The starting design was a 78-residue minibinder set against a largely helical surface of a bacterial DUF6378 domain-containing protein. All outcomes described here were predictions drawn from modelled complexes of binder and target, and neither structures nor binding were measured.

Target sequence: MGKRLADEPIEEGQELISGDRHEEYGEAIQNMSDIVAGWNVIISIAMEKYGRLMPFHVCLMMDWLKTCRACRTPDKKDSYSDKVGYAGLAYECAIKGTTQPK

Starting binder: QSLVELFKEKTPPSSQKLLLKVLVGDDDDDDDDDEPFSPAFIRDVVKLFNNFLDIMKEEGLSYDTFGDYAMEVALELQ

Computed backbone of the complex, before any changes:
Amino acid sequence: MGKRLADEPIEEGQELISGDRHEEYGEAIQNMSDIVAGWNVIISIAMEKYGRLMPFHVCLMMDWLKTCRACRTPDKKDSYSDKVGYAGLAYECAIKGTTQPK
Amino acid sequence: QSLVELFKEKTPPSSQKLLLKVLVGDDDDDDDDDEPFSPAFIRDVVKLFNNFLDIMKEEGLSYDTFGDYAMEVALELQ
Repeated sequence: MGKRLADEPIEEGQELISGDRHEEYGEAIQNMSDIVAGWNVIISIAMEKYGRLMPFHVCLMMDWLKTCRACRTPDKKDSYSDKVGYAGLAYECAIKGTTQPK
Repeated sequence: QSLVELFKEKTPPSSQKLLLKVLVGDDDDDDDDDEPFSPAFIRDVVKLFNNFLDIMKEEGLSYDTFGDYAMEVALELQ
């Protein structure tokens, strides 16, 4: 109670840090949940049609991961440039019939 | 035996770290390698995920729960 003036900013900072940490943890869990939900769709299609994941499926899964990140941090350029790269690689993999898994 | 324990037993440590890198991610590491576009990275992830699916198949698990188990394993390894 009889706190020095300098203590008030520190206490607010601690609350903000705690609140930010809780929000960051919840966002990380939700981000992973969103990623894996889309991955389950891709995997279901892959397993039904091929019985395994092909390289182009993984490229599309990584594209989806970047979509989920872009939805949360829309001003991070890397998410968009990475999506372009994965989409191009996915097409190359699909057309050339390149490397089968294992 | 849990799926997490089976994954750890049947998966090399480098592949376990790859699962963490892919799913948990870290802004600090992504800029220093070709991971987003690297064909080698994609091949490694293909091997990792198909290994995971093979383990799930051996345990009679549905593939539509792949994400739930991958997330559980990643959180345990963290």

The binder's second helix rested on target Trp39 and Met62, and the following loop reached target Arg69, Gly85 and Tyr86. Its third helix laid hydrophobic side chains around target Leu53, Pro55 and Val58, while its fourth crossed target Ile29, Met32, Val36, Asn40 and Ile43.

Each mutant was compared with the parent sequence, the best design up to that point, and its edits were carried forward only where stated. Residues belong to the binder unless marked as the target's.

## Mutant 1

In p.Phe49Leu/p.Phe66Arg, two aromatic residues were replaced. Phe49 had packed against target Trp39, Leu53 and Met61, and Phe66 against target Ile43. With these edits, the binder was predicted to bind worse. Leu49 no longer reached target Trp39, and Arg66 brought a charge beside target Ile43. Either could have weakened this nonpolar patch.

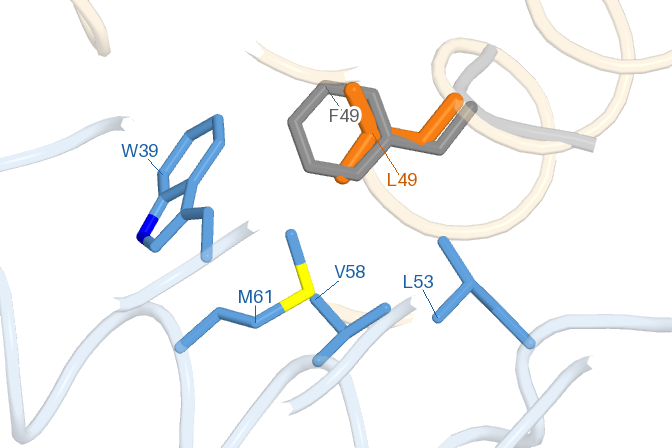
The p.Phe49Leu edit beside target Trp39, Leu53, Val58 and Met61, with the old side chain gray, the new one orange and target residues blue. Throughout, dashed lines are the polar contacts of just the one model drawn; the text follows the consensus of the predictions, so the two can differ.

## Mutant 2

Before p.Leu23Phe/p.Arg43Ser/p.Leu53Phe, Leu23 touched target Trp39, Leu53 touched target Ile43 and Leu53, and Arg43 had no steady partner. In short, the prediction was far worse. Phe23 added target Met32 and Val36, and Phe53 added target Met47, but Met71 and Leu75 both left target Ile29. The larger rings may have displaced the fourth helix.

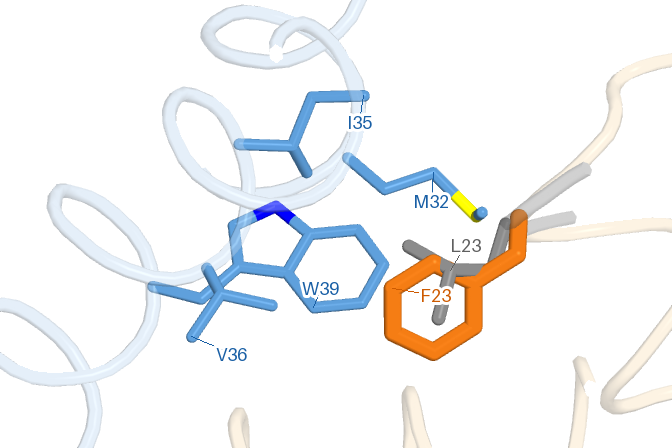
The p.Leu23Phe edit with target Met32, Ile35, Val36 and Trp39.

## Mutant 3

The edits p.Asp27Arg/p.Phe41Trp changed a loop aspartate without a steady partner and a ring lying on target Met62. Their predicted effect was to reduce target engagement. Trp41 kept that contact and Arg27 found none, while Leu75 lost target Met32. These small shifts did not clearly explain the result.

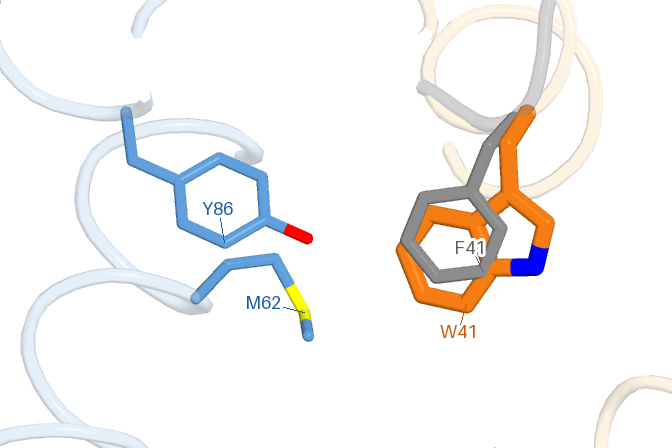
The p.Phe41Trp edit with target Met62 and Tyr86.

## Mutant 4

The p.Asp31Ala/p.Pro36Thr/p.Tyr63Lys mutant altered three loop residues. Asp31 had grazed target Asp78, Pro36 had made a backbone hydrogen bond to target Tyr86, and Tyr63 had covered target Met47. Its predicted binding fell short of the parent sequence's. Thr36 kept the bond, Ala31 had no lasting contact, and Lys63 only brushed target Ile43 and Ser44. Leaving target Met47 may have contributed.

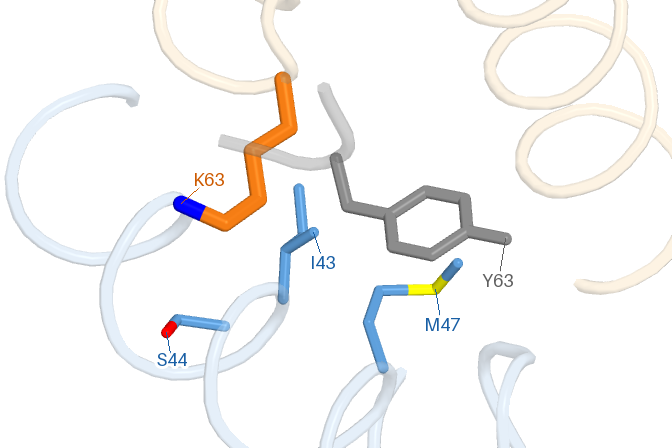
The p.Tyr63Lys edit with target Ile43, Ser44 and Met47.

## Mutant 5

Next came p.Val24Glu/p.Pro36Asn/p.Ile42Lys. Val24 had skimmed target Met32, Pro36 had bonded to target Tyr86, and Ile42 had sat among target Pro55, Val58, Cys59 and Leu89. Predicted affinity was greatly lowered. Lys42 abandoned that pocket for target Cys93, Asn36 lost the bond, and Glu24 had no partner. The cost of burying a charge probably kept lysine out of the hydrophobic pocket.

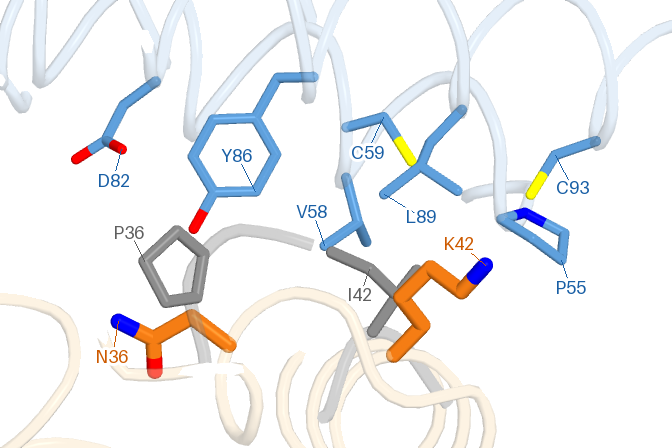
The p.Pro36Asn/p.Ile42Lys edits with target Pro55, Val58, Cys59, Tyr86, Leu89 and Cys93.

## Mutant 6

In p.Phe37Leu/p.Arg43Glu, the ring resting on target Gly85 was replaced and the charge of the unengaged Arg43 reversed. So edited, the binder was expected to bind about equally well. Leu37 lay on target Gly85 and Tyr86, and Glu43 stayed free. Apparently position 37 did not require a ring, nor position 43 a positive charge.

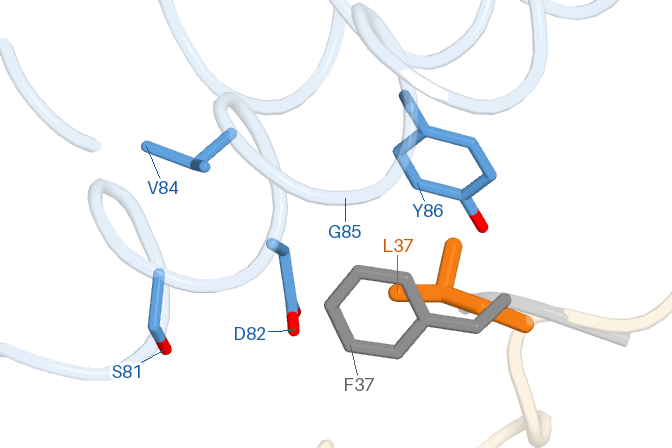
The p.Phe37Leu edit with target Asp82, Gly85 and Tyr86.

## Mutant 7

The edits p.Ile42Phe/p.Arg43Asp/p.Phe49Leu involved the pocket-filling Ile42, the free Arg43 and the ring against target Trp39. The computed verdict, put briefly, was much worse. Phe42 lost target Pro55, Leu49 lost target Trp39, Asp43 stayed free, and the fourth helix slipped off target Ile29. A ring may have been too bulky for the pocket, although the edit at 49 could also have been responsible.

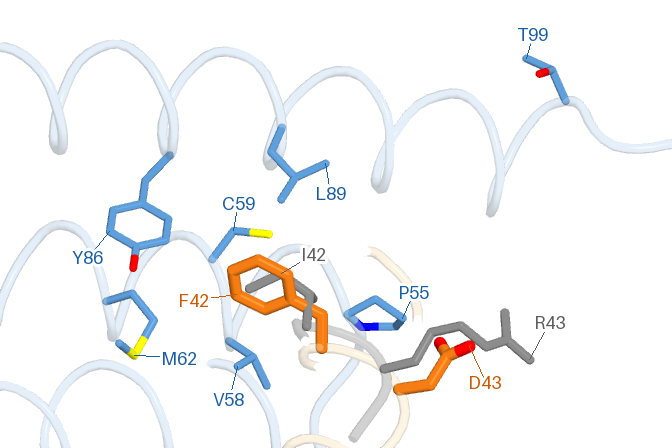
The p.Ile42Phe/p.Arg43Asp edits with target Pro55, Val58, Cys59 and Leu89.

## Mutant 8

Before p.Val22Tyr/p.Phe37Gln/p.Arg43Asn, Val22 nestled against target Trp39 and Met62, Phe37 lay on target Gly85, and Arg43 had no partner. Modelled target engagement was sharply reduced. Gln37 gained a hydrogen bond to the backbone of target Asp82 and Asn43 stayed free, but Tyr22 traded both of valine's partners for target Leu65. Tyrosine was plausibly too large for the site.

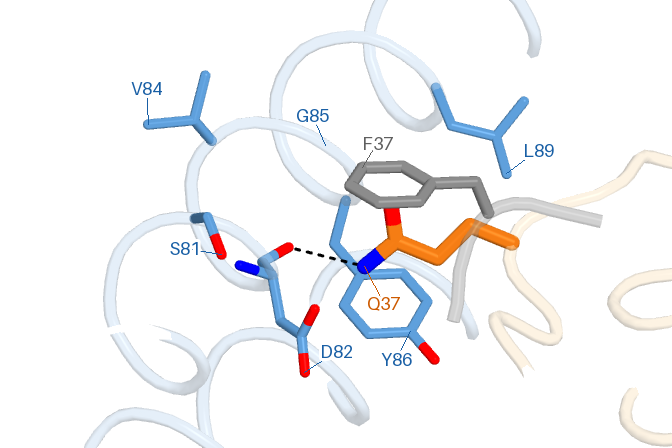
The p.Phe37Gln edit with target Asp82, Gly85 and Tyr86.

## Mutant 9

The p.Val22Ile/p.Gly25Gln mutant lengthened the side chain against target Trp39 and Met62 and replaced a loop glycine that had no steady contact. It outperformed the parent sequence in predicted binding and took its place. Ile22 kept the same partners and Gln25 gained none, so the contacts left the improvement unexplained. A snugger fit or a less flexible loop was possible.

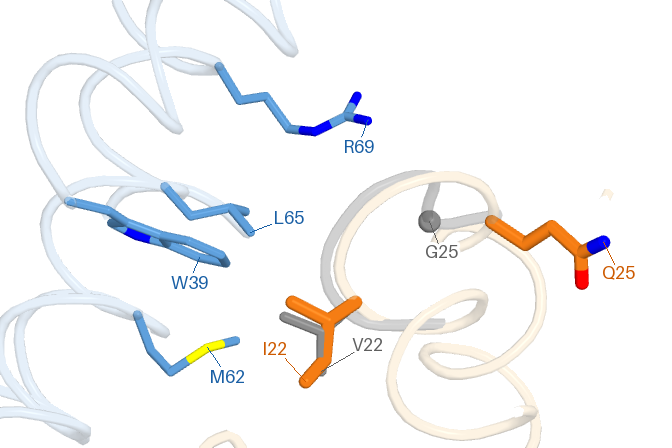
The p.Val22Ile/p.Gly25Gln edits with target Trp39, Met62, Leu65 and Arg69.

## Mutant 10

In the new parent sequence, Pro36 touched target Asp82 and bonded to target Tyr86, while Ile42's pocket included target Tyr86 too. With p.Pro36Leu/p.Ile42Val, predicted affinity was neither raised nor lowered. Leu36 kept the backbone bond, and Val42 held target Pro55, Val58 and Cys59 while giving up Tyr86 and Leu89. A small branched side chain seemed sufficient for this pocket.

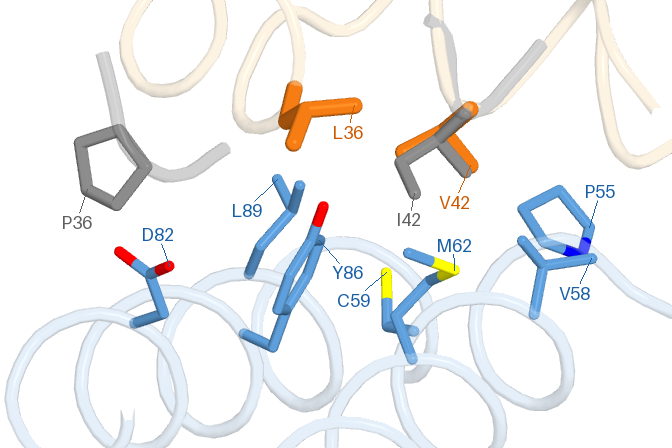
The p.Pro36Leu/p.Ile42Val edits with target Pro55, Val58, Cys59, Tyr86 and Leu89.

## Mutant 11

The edits p.Leu23Val/p.Tyr63Ile/p.Met71Leu replaced Leu23 on target Trp39, Tyr63 on target Met47, and Met71 across target Ile29, Met32 and Val36. Once they were made, the binder was predicted to bind less well. Ile63 kept its partner, but Val23 exchanged target Trp39 for Met32, and Leu71 lost target Val36. The shorter side chains probably covered this target helix less completely.

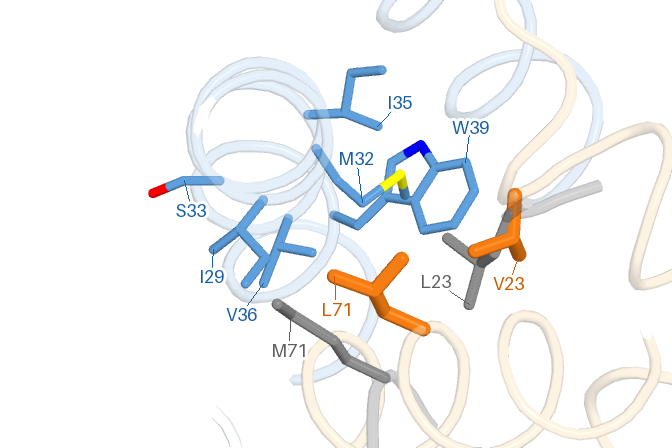
The p.Leu23Val/p.Met71Leu edits with target Ile29, Met32, Val36 and Trp39.

## Mutant 12

Before p.Phe49Leu/p.Phe66Met/p.Leu75Phe, Phe49 reached target Trp39, Phe66 touched target Ile43 and bonded through its backbone to target Asn40, and Leu75 covered target Ile29 and Met32. In a word, the prediction was worse. Phe75 added target Tyr25, but Leu49 again missed target Trp39, and Met66 and Asp64 lost their bonds to target Asn40. The recurring loss suggested that position 49 needed its ring, though that edit was never tested alone.

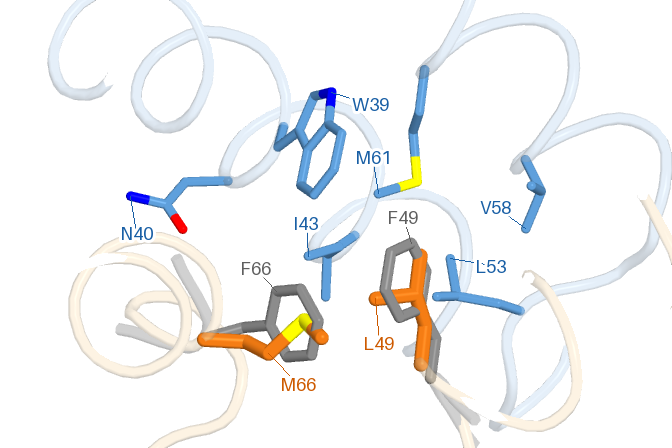
The p.Phe49Leu/p.Phe66Met edits with target Trp39, Asn40, Ile43 and Met61.

## Mutant 13

The edits p.Ile22Val/p.Phe66Leu restored valine against target Trp39 and Met62 and removed the ring on target Ile43. Predicted target engagement was comparable to the parent sequence's. Both packing contacts survived, although Leu66 lacked the bond to target Asn40, and Leu23 gained target Ile35 and Val36. The tolerance of valine hinted that Gln25 had contributed to the earlier gain, but the second edit left this uncertain.

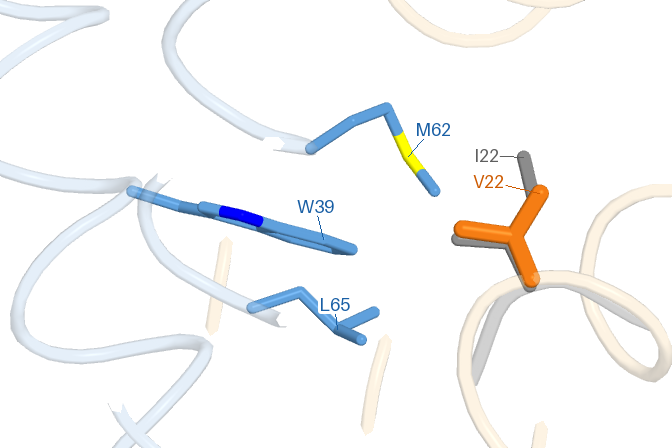
The p.Ile22Val edit with target Trp39, Met62 and Leu65.

## Mutant 14

In p.Phe37Asn/p.Val46Phe/p.Tyr63Asp, the outgoing Phe37 had touched target Gly85, Tyr86 and Leu89, Val46 target Pro55 and Val58, and Tyr63 target Met47. The mutant's predicted binding surpassed that of the parent sequence, which it replaced. Asn37 formed a hydrogen bond to the backbone of target Tyr86, Phe46 extended to target Met54, and Asp63 stayed on target Met47. The new bond and broader nonpolar cover may have outweighed the loss of Asn50's bond to target Leu53, but no edit could be credited alone.

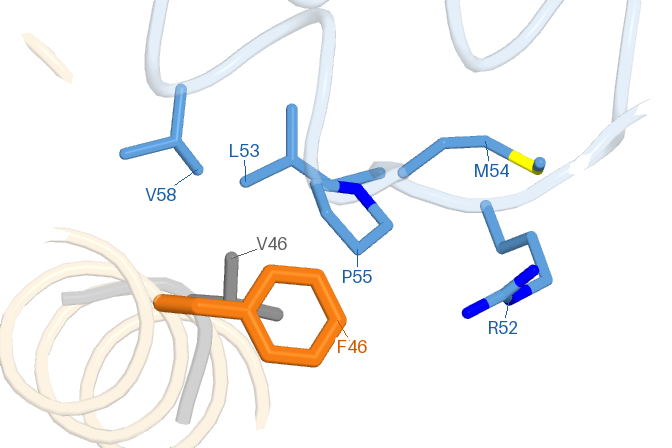
The p.Val46Phe edit with target Met54, Pro55 and Val58.

## Mutant 15

Next came p.Glu35Arg/p.Asn37Ser/p.Phe66Tyr. Glu35 had no steady partner, Asn37 held target Gly85 and Tyr86, and Phe66 now touched target Trp39, Ile43 and Met61 while bonding to target Asn40. Predicted affinity dropped steeply. Arg35 and Ser37 made no lasting contact, and Tyr66 kept only target Ile43. Serine was probably too short, and tyrosine's hydroxyl may have suited the nonpolar site poorly.

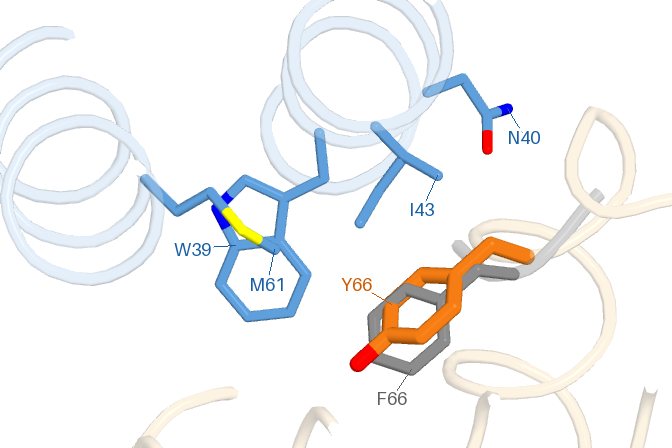
The p.Phe66Tyr edit with target Trp39, Asn40, Ile43 and Met61.

## Mutant 16

The edits p.Phe66Leu/p.Met71Phe/p.Leu75Gly changed the fourth helix, whose face had run from target Ile43 past Val36 and Met32 to Ile29. With them, the binder was expected to bind far worse. Leu66 held only target Ile43, Phe71 lost target Ile29, and Gly75 lost its contacts altogether. Since Leu66 had been tolerated in an earlier background, suspicion fell on the other edits, especially glycine, which offers no side chain and tends to destabilize helices.

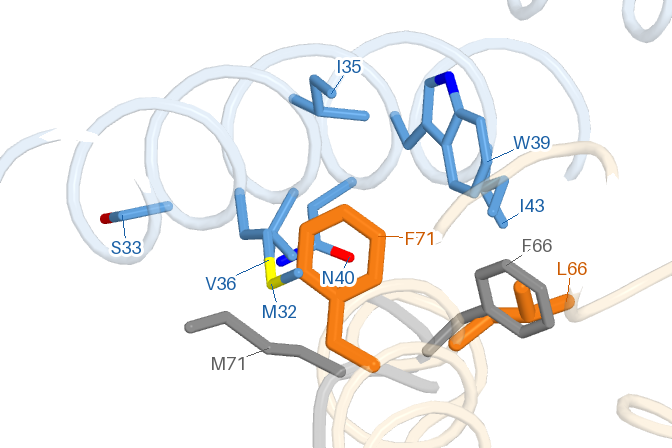
The p.Phe66Leu/p.Met71Phe edits with target Met32, Val36, Trp39 and Ile43.

## Mutant 17

Before p.Ile22Leu/p.Asp32Pro/p.Asp63Leu, Ile22 touched target Trp39 and Met62, and Asp63 touched target Met47. Asp32 formed a salt bridge with target Lys66 but lay near target Asp78 and Asp82. In a word, the predicted effect was neutral. Leu22 added target Leu65, Leu63 kept its partner, and Pro32 disengaged. Losing attraction and repulsion together may have balanced out.

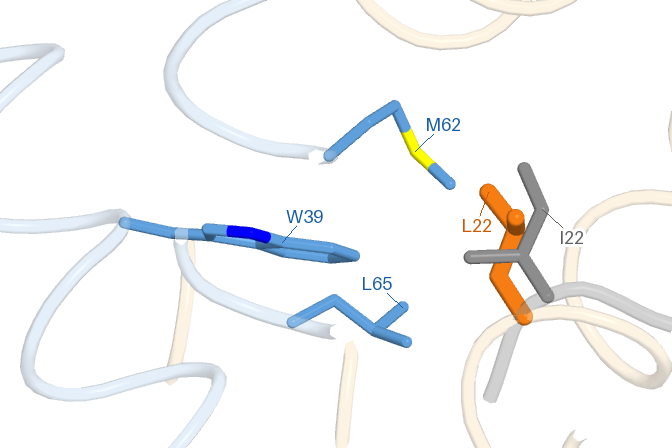
The p.Ile22Leu edit with target Trp39, Met62 and Leu65.

## Mutant 18

In p.Leu53Ala/p.Asp68Thr, the binder's Leu53 had packed against the target's Leu53, and Asp68 had hydrogen-bonded to target Asn40. Predicted target engagement was greatly reduced. Thr68 kept the bond, whereas Ala53 lost contact, Leu23 left target Val36 and Phe66 left target Trp39. Removing leucine's bulk probably loosened the surrounding packing, though threonine's poorer fit in helices may also have mattered.

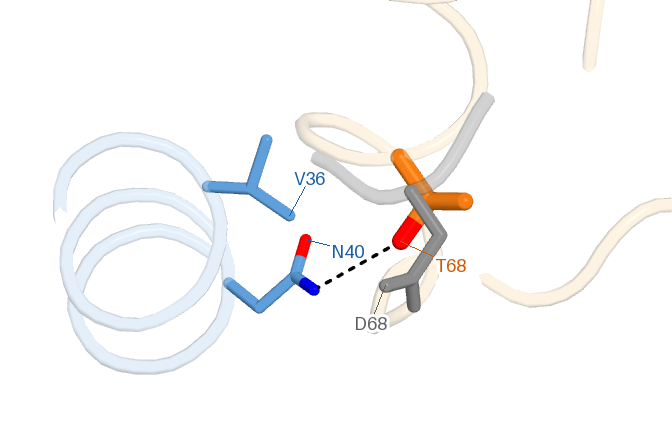
The p.Asp68Thr edit with target Val36 and Asn40.

## The final design

The best design was mutant 14, carrying p.Val22Ile/p.Gly25Gln/p.Phe37Asn/p.Val46Phe/p.Tyr63Asp relative to the start. It was predicted to bind far better than the starting design, and its interface was modelled with confidence.

Final binder: QSLVELFKEKTPPSSQKLLLKILVQDDDDDDDDDEPNSPAFIRDVFKLFNNFLDIMKEEGLSDDTFGDYAMEVALELQ

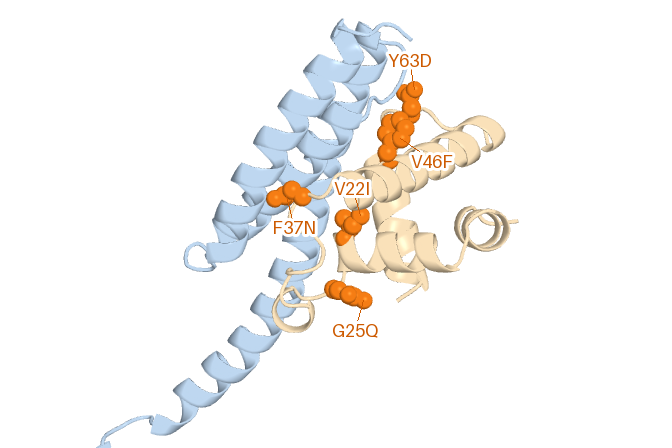
The final complex, with the target pale blue, the binder pale orange and side chains that differ from the start as orange spheres.

## What the target wanted

The predictions favored close-fitting hydrophobic cover, although combined edits made each preference an inference. Around target Trp39, they favored valine, isoleucine or leucine at binder position 22, leucine at 23 and phenylalanine at 49 and 66, with leucine tolerated at 66 in one background. Around target Val58, they favored isoleucine or valine at 42 and phenylalanine at 46. Leu53, Met71 and Leu75 completed the nonpolar face.

The best model also had Asn37 bonded to target Tyr86, backbone groups and Asp68 bonded to target Asn40, and Asp27 paired with target Lys66, Arg69 and Lys76. Position 43 made no steady contact, and 63 accepted tyrosine, aspartate or leucine against target Met47.

The predictions disfavored positive charge at 42 or 66, new rings at 22, 23, 42 or 71, and shortened side chains at 23, 49, 53 or 75. Added contacts often failed to pay when the packing on target Trp39 or Ile29 was lost in exchange.